# Fitting a minibinder to a phage integrase domain

An arginine stands at the start of the target's last helix, its charged tip and exposed backbone set beside a stretch of leucines and isoleucines. The target is a phage integrase central domain-containing protein from Campylobacter, possibly just one domain of it. The binder is a three-helix miniprotein of 69 residues.

Target sequence: MSIKEARDKKNEIKILLKTNESIREKEECDTSFRKIAEQYFLQRNDITKRTLNESIKRMENHCYPIIGDIPISNLKRSDILNVLEKIKLQKN

Starting binder: DKEKIIKKIEKLIKKSGGDDPKSLKKIAKEAFEVVEKEEDYEDLEDIIGPIHPLFAAMKKKEEKKKKKK

All structures and outcomes here are computed, with no assay behind any verdict. Each candidate carries one or more replacements in the binder and is compared with the parent sequence, the best design up to that point.

## I47E

The first candidate is I47E, and it is predicted to be a looser binder than the parent sequence. It puts a charge in place of a hydrophobic side chain in helix 3. Neither design docks in a reliable position, so contacts cannot explain the difference. The parent sequence stays.

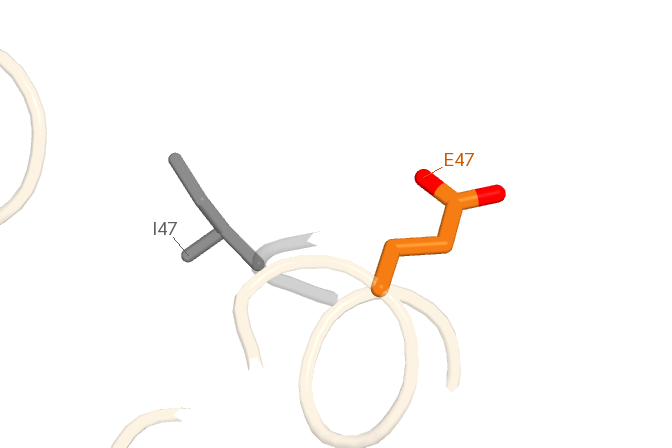
I47E, with the old binder laid onto the new pose and no target residue near enough to draw; close-ups show old side chains gray, new ones orange and target residues blue. In every panel, a dashed line is a polar contact in that particular model; only those that persist from model to model count as bonds in the text.

## E10M + K59E

The E10M + K59E candidate is predicted to bind more tightly than the parent sequence. A defined pose appears, with M10 in helix 1 resting on target L81 and L84, while E59 in helix 3 finds no lasting partner. Methionine plausibly suits those leucines better than glutamate, though neither replacement is tested alone. Both are carried forward.

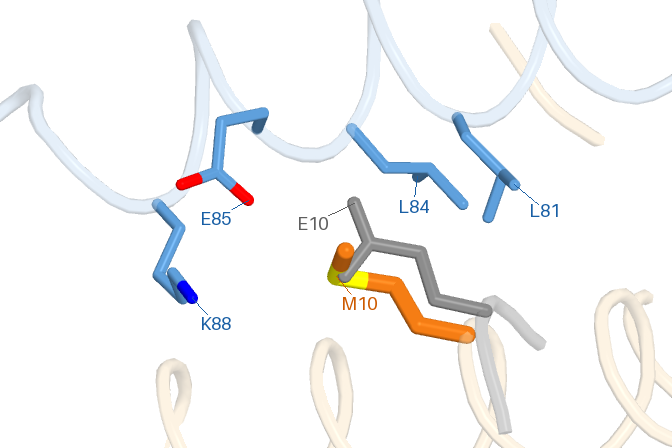
E10M near target L81, L84, E85 and K88, with the old binder laid onto the new pose.

## E36L + I48L + P53E

Once E36L + I48L + P53E is introduced, the modelled interaction stays about the same. Binder positions 36 (helix 2) and 48 (helix 3) give up marginal contacts with target K9 and L84. Position 53 in helix 3 trades target L16 and T19 for Y40. Little seems to depend on the old contacts, and the parent sequence is retained.

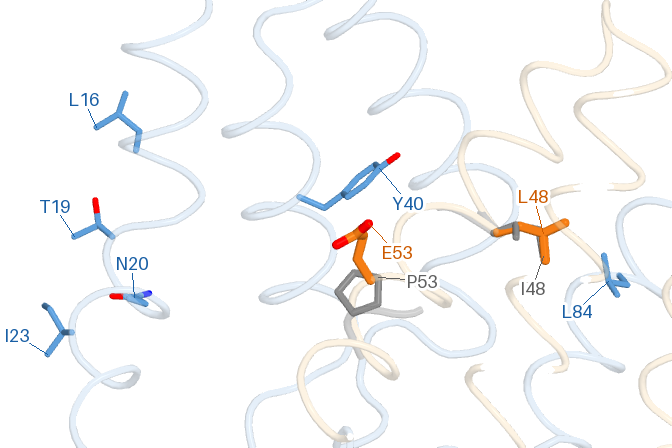
P53E and I48L with target L16, T19, N20, I23, Y40 and L84.

## K2Y + K14V + G18F

With K2Y + K14V + G18F, predicted binding goes down sharply. In the parent sequence, helix 1 brushes target I87 and N92 through K2 and leans on L81 through K14, while the backbone of loop residue G18 hydrogen-bonds to target R77. The candidate has no dependable pose. Phenylalanine may crowd the loop, but the blame cannot be apportioned, and all three are dropped.

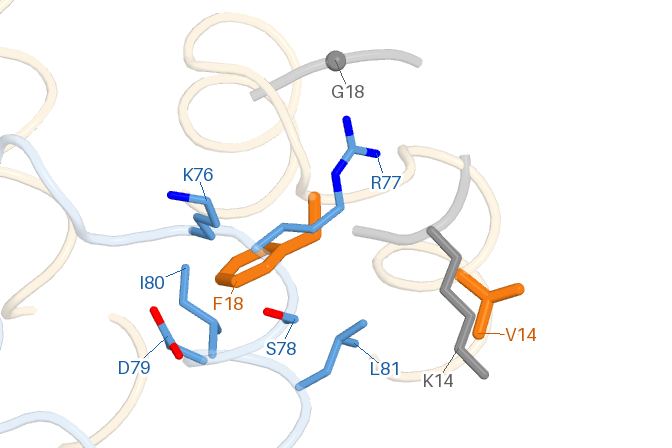
G18F and K14V beside target K76 through L81, with the variant laid onto the earlier pose.

## P50A + L54A + K61R

Consider P50A + L54A + K61R, which is predicted to help binding. All three lie in helix 3. A50 keeps proline's contacts with target F33, A37 and Y40, and probably makes a more regular helix. A54 keeps target F33 and I36 but gives up I72 and L75. Where lysine grazed target S73, R61 lies against E28 and hydrogen-bonds to its backbone. Binder I27, P53 and M58 gain contacts with target R77, Y40 and L75, respectively, suggesting that smaller side chains let the binder settle in. The set becomes the parent sequence.

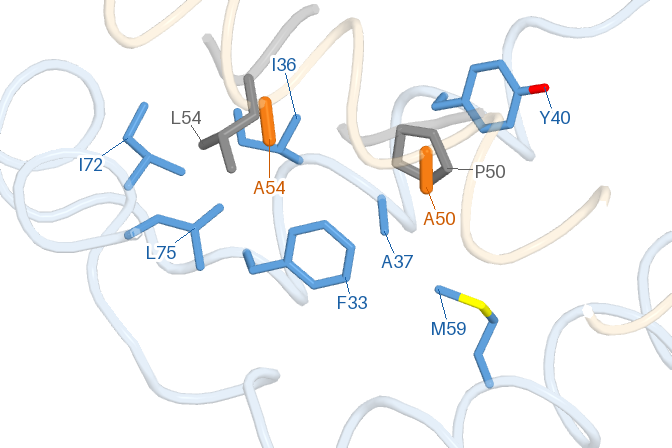
P50A and L54A among target F33, I36, A37, Y40, M59, I72 and L75.

## I13V + D43L + I51L

As for I13V + D43L + I51L, the binder is expected to hold the target more tightly. V13 in helix 1 preserves the packing on target R77, I80 and L81 and the backbone hydrogen bond to R77. L51 in helix 3 still meets target F33 and I80. The clearest change is earlier in that helix, where aspartate only skimmed target R58, H62 and I87 and L43 sits against them. Added nonpolar contact could explain the gain, although binder L44 and I47 lose target I87. All three are kept and share the credit.

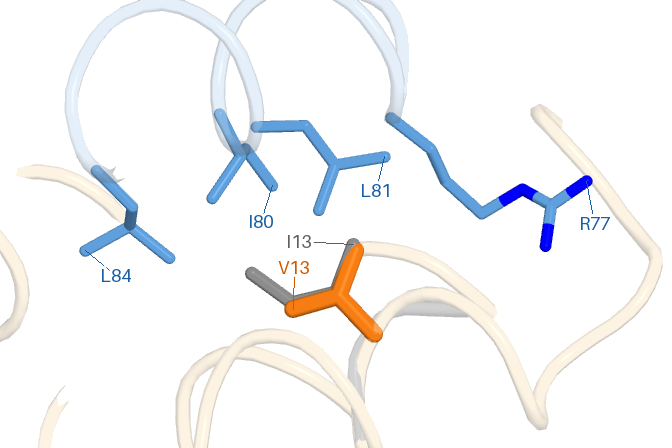
I13V beside target R77, I80, L81 and L84.

## K2R

Next comes K2R, predicted to be a tighter binder than the parent sequence. Lysine at the start of helix 1 has no persistent partner by now, whereas arginine just reaches target N92. Its longer reach and extra hydrogen-bond donors may help, but so faint a contact explains little. R2 is carried forward.

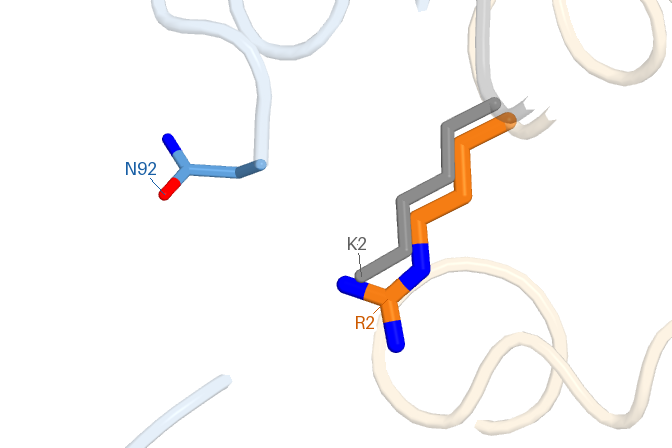
K2R near target N92.

## D19S + F55M + R61T

The D19S + F55M + R61T candidate is predicted to bind far less tightly. Loop residue D19 had touched target K76 and hydrogen-bonded to the backbone of R77. In helix 3, F55 had covered target L75 and I80, and R61 had hydrogen-bonded to E28 and T31. None of the new side chains holds a contact, and the binder shifts. With three anchors gone together, their separate worth is unknown. The parent sequence stands.

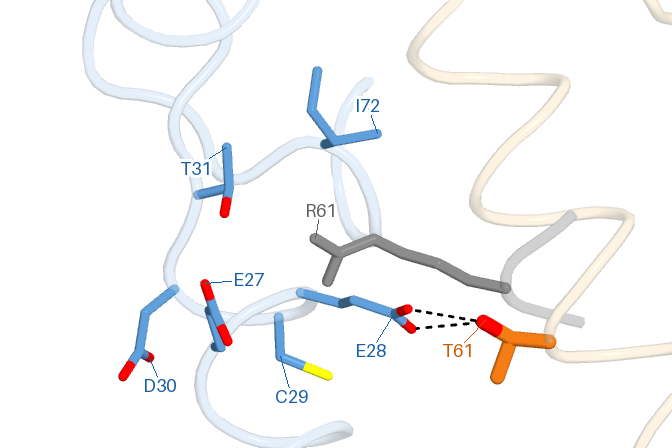
R61T beside target E27 through T31 and I72.

## L51A

Once L51A is introduced, the modelled interaction weakens greatly. This helix 3 leucine spans target F33 and I80, while alanine scarcely reaches F33. The pose moves, and binder V13 and I47 lose target I80 and V83, respectively. This single replacement suggests that the pocket needs a bulky hydrophobic filling, so L51 stays.

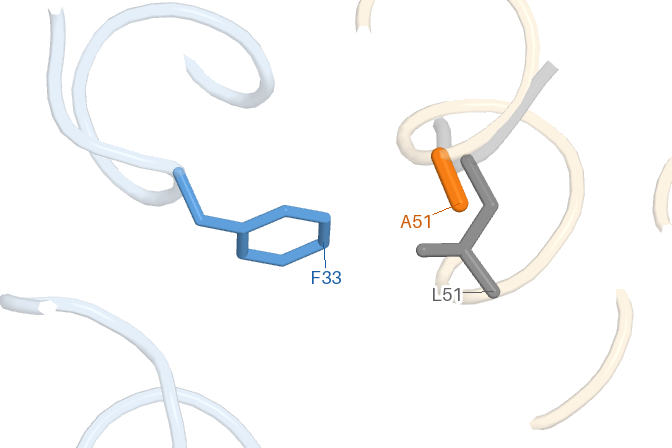
L51A near target F33, with the old binder laid onto the new pose.

## A54V

With A54V, predicted binding essentially stays put. Valine in helix 3 adds target I72 to the existing F33 and I36 contacts, but binder I47, A50 and F55 lose target V83, F33 and L75, respectively. The gains and losses appear to cancel, and alanine is retained.

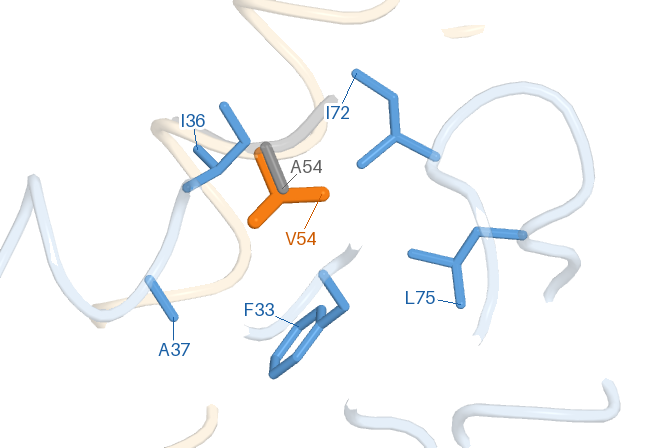
A54V among target F33, I36, A37, I72 and L75.

## G18S + E42G + R61I

Consider G18S + E42G + R61I, which is predicted to hurt binding. S18 keeps the loop's backbone hydrogen bond to target R77. In helix 3, G42 forfeits a salt bridge to target R58, and I61 swaps hydrogen bonds with target E28 and T31 for packing on E28, C29 and I72. The missing polar links, or glycine's poor helix propensity, could be responsible. The set is not adopted.

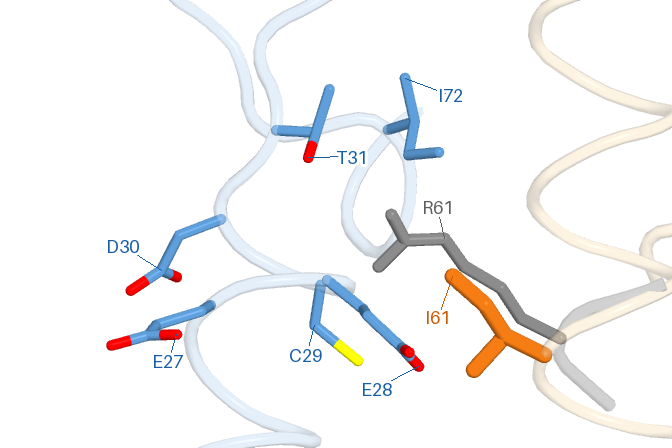
R61I beside target E27 through T31 and I72.

## R2P

As for R2P, the binder is expected to hold the target more loosely. Proline at the start of helix 1 loses the light touch on target N92. Like the comparison with lysine, this hints that arginine's reach is useful, and R2 remains.

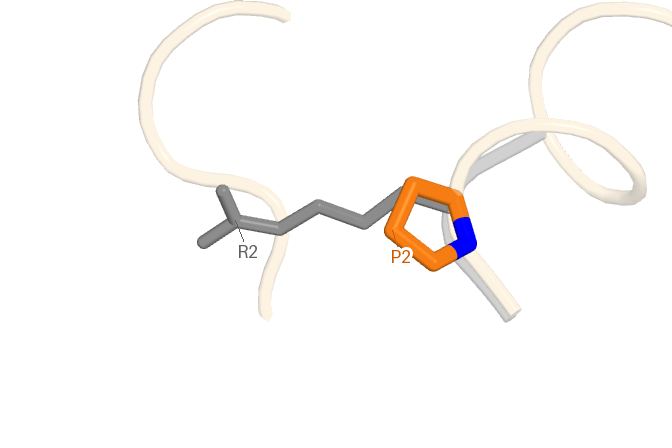
R2P, with the old binder laid onto the new pose and no target residue near enough to draw.

## K7P + S23E

Next comes K7P + S23E, predicted to be a looser binder than the parent sequence. K7 had lain along target K88, which proline hardly meets, and binder E3 loses K88 too. In helix 2, E23 loses serine's slight contact with target R77. Proline lacks a backbone hydrogen-bond donor and may distort helix 1, though its effect is not isolated. Neither replacement is kept.

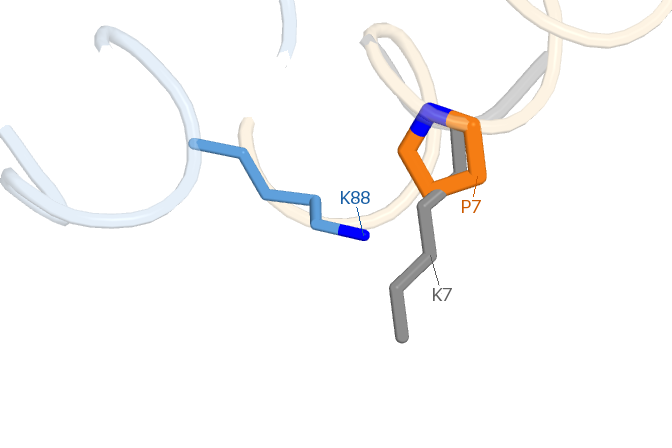
K7P near target K88.

## I9M + S16I + Y41H

The I9M + S16I + Y41H candidate is predicted to bind less tightly. M9 in helix 1 meets target L84 more fully than isoleucine did, but two loops let go. I16 loses serine's backbone hydrogen bond to target R77, and H41 loses tyrosine's packing and hydrogen bond at target N92. These losses probably outweigh the extra packing, and the parent sequence stays.

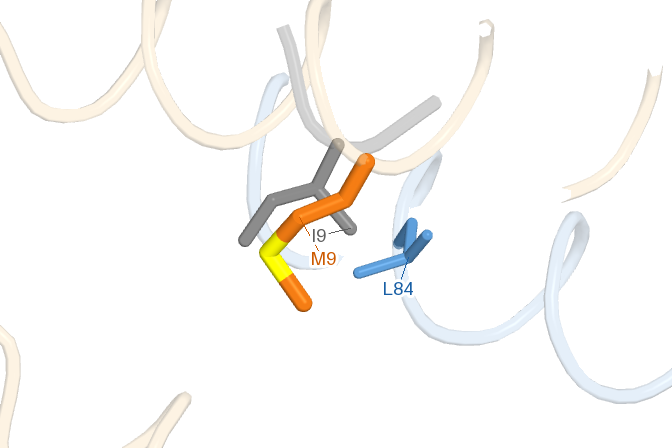
I9M against target L84.

## I6V

Once I6V is introduced, the modelled interaction weakens. Isoleucine in helix 1 touches target L84, I87 and K88, while valine, one carbon smaller, misses I87. Reach evidently matters here, and I6 is retained.

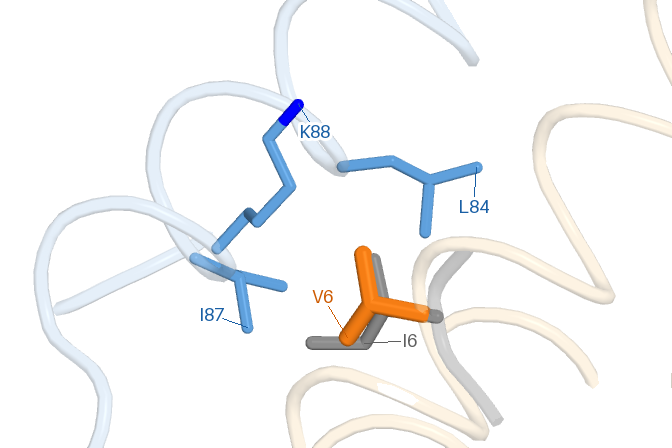
I6V beside target L84, I87 and K88.

## M10R + V13E + L43S

With M10R + V13E + L43S, predicted binding falls steeply. In helix 1, R10 gains a salt bridge to target E85 but abandons L81 and L84, and E13 loses packing on target R77 and I80. In helix 3, S43 keeps only target I87, losing R58, H62 and N92. The binder changes position. One ion pair seems poor compensation for three hydrophobic side chains, and the set is dropped.

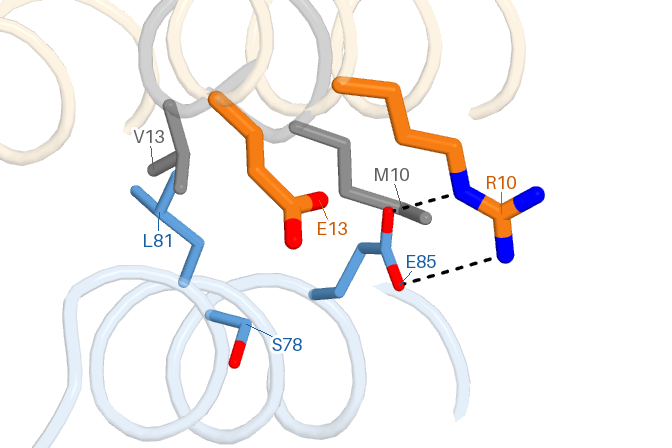
V13E and M10R near target S78, L81 and E85, with the old binder laid onto the new pose.

## G18S

Consider G18S alone, which is predicted to help binding. The loop keeps its backbone hydrogen bond to target R77, and binder D19 now packs on that arginine, although V13 loses its own hydrogen bond to it. Serine may steady the loop while remaining small. It is carried forward, and its result points to E42G, R61I or both as the cause of the earlier combination's decline.

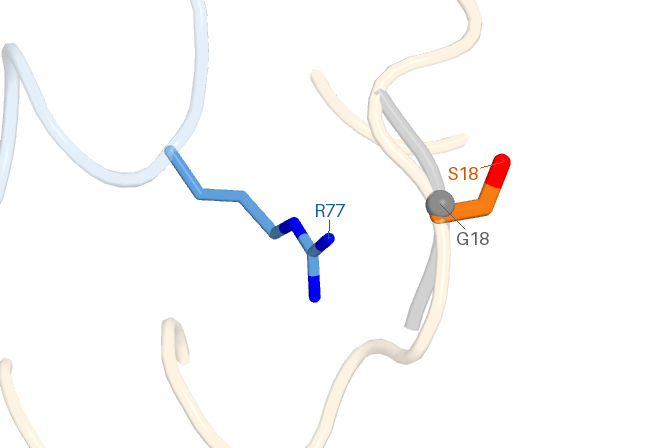
G18S beside target R77.

## P53A

As for P53A, the binder is expected to hold the target about as well as the parent sequence does. Both side chains rest on target Y40 from helix 3, as glutamate did earlier, so the position appears tolerant. Proline stays.

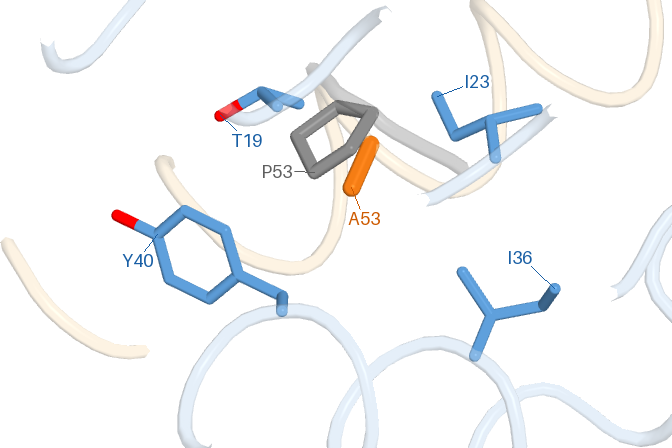
P53A near target T19, I23, I36 and Y40, with the old binder laid onto the new pose.

## M58R

Next comes M58R, predicted to be a looser binder than the parent sequence. Arginine in helix 3 keeps methionine's contacts with target I72 and S73 and adds a hydrogen bond to the backbone of L75. The contacts do not explain the decline, though partly burying a charge may be costly. M58 is retained.

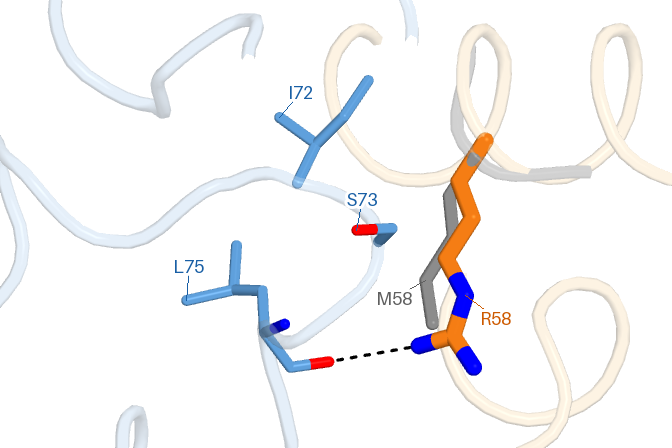
M58R beside target I72, S73 and L75.

## What this target wants from a binder

The best design is the G18S candidate, which also carries K2R + E10M + I13V + D43L + P50A + I51L + L54A + K59E + K61R. It has a confidently modelled interface and is predicted to bind far better than the start.

Final binder: DREKIIKKIMKLVKKSGSDDPKSLKKIAKEAFEVVEKEEDYELLEDIIGALHPAFAAMEKREEKKKKKK

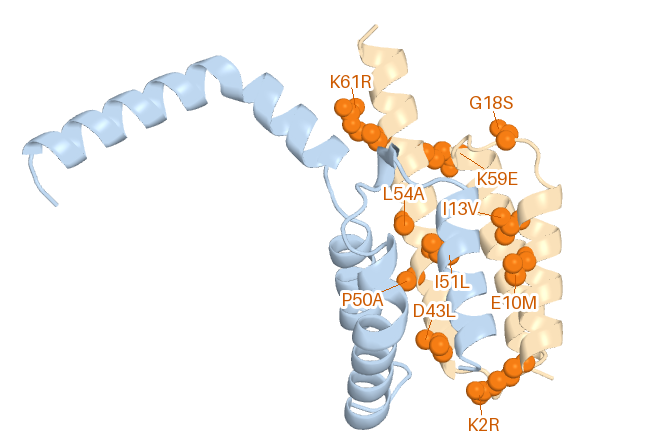
The final complex, with the target pale blue, the binder pale orange and side chains that differ from the start as orange spheres.

The predictions favor two hydrophobic helix faces. In helix 1, binder I6, M10 and V13 cover target L81, L84 and I87. In helix 3, binder L43 and I47 meet target I87, and L51 and F55 fill the region around F33, L75 and I80. Single replacements support full-sized side chains at binder positions 6 and 51, while alanine suffices at 50, 53 and 54.

Around this core, the predictions favor polar contacts. The binder's S16, S18 and D19 loop holds target R77, binder E42 and D46 pair with target R58, and binder R2 and Y41 reach target N92. Binder R61 lies against target E28, though its value is seen only in combinations.

They disfavor shrinking binder positions 6 or 51, proline at 2 and arginine at 58. Combined replacements also argue against polar side chains on the hydrophobic faces, proline within helix 1 and bulky residues in the loop that holds target R77.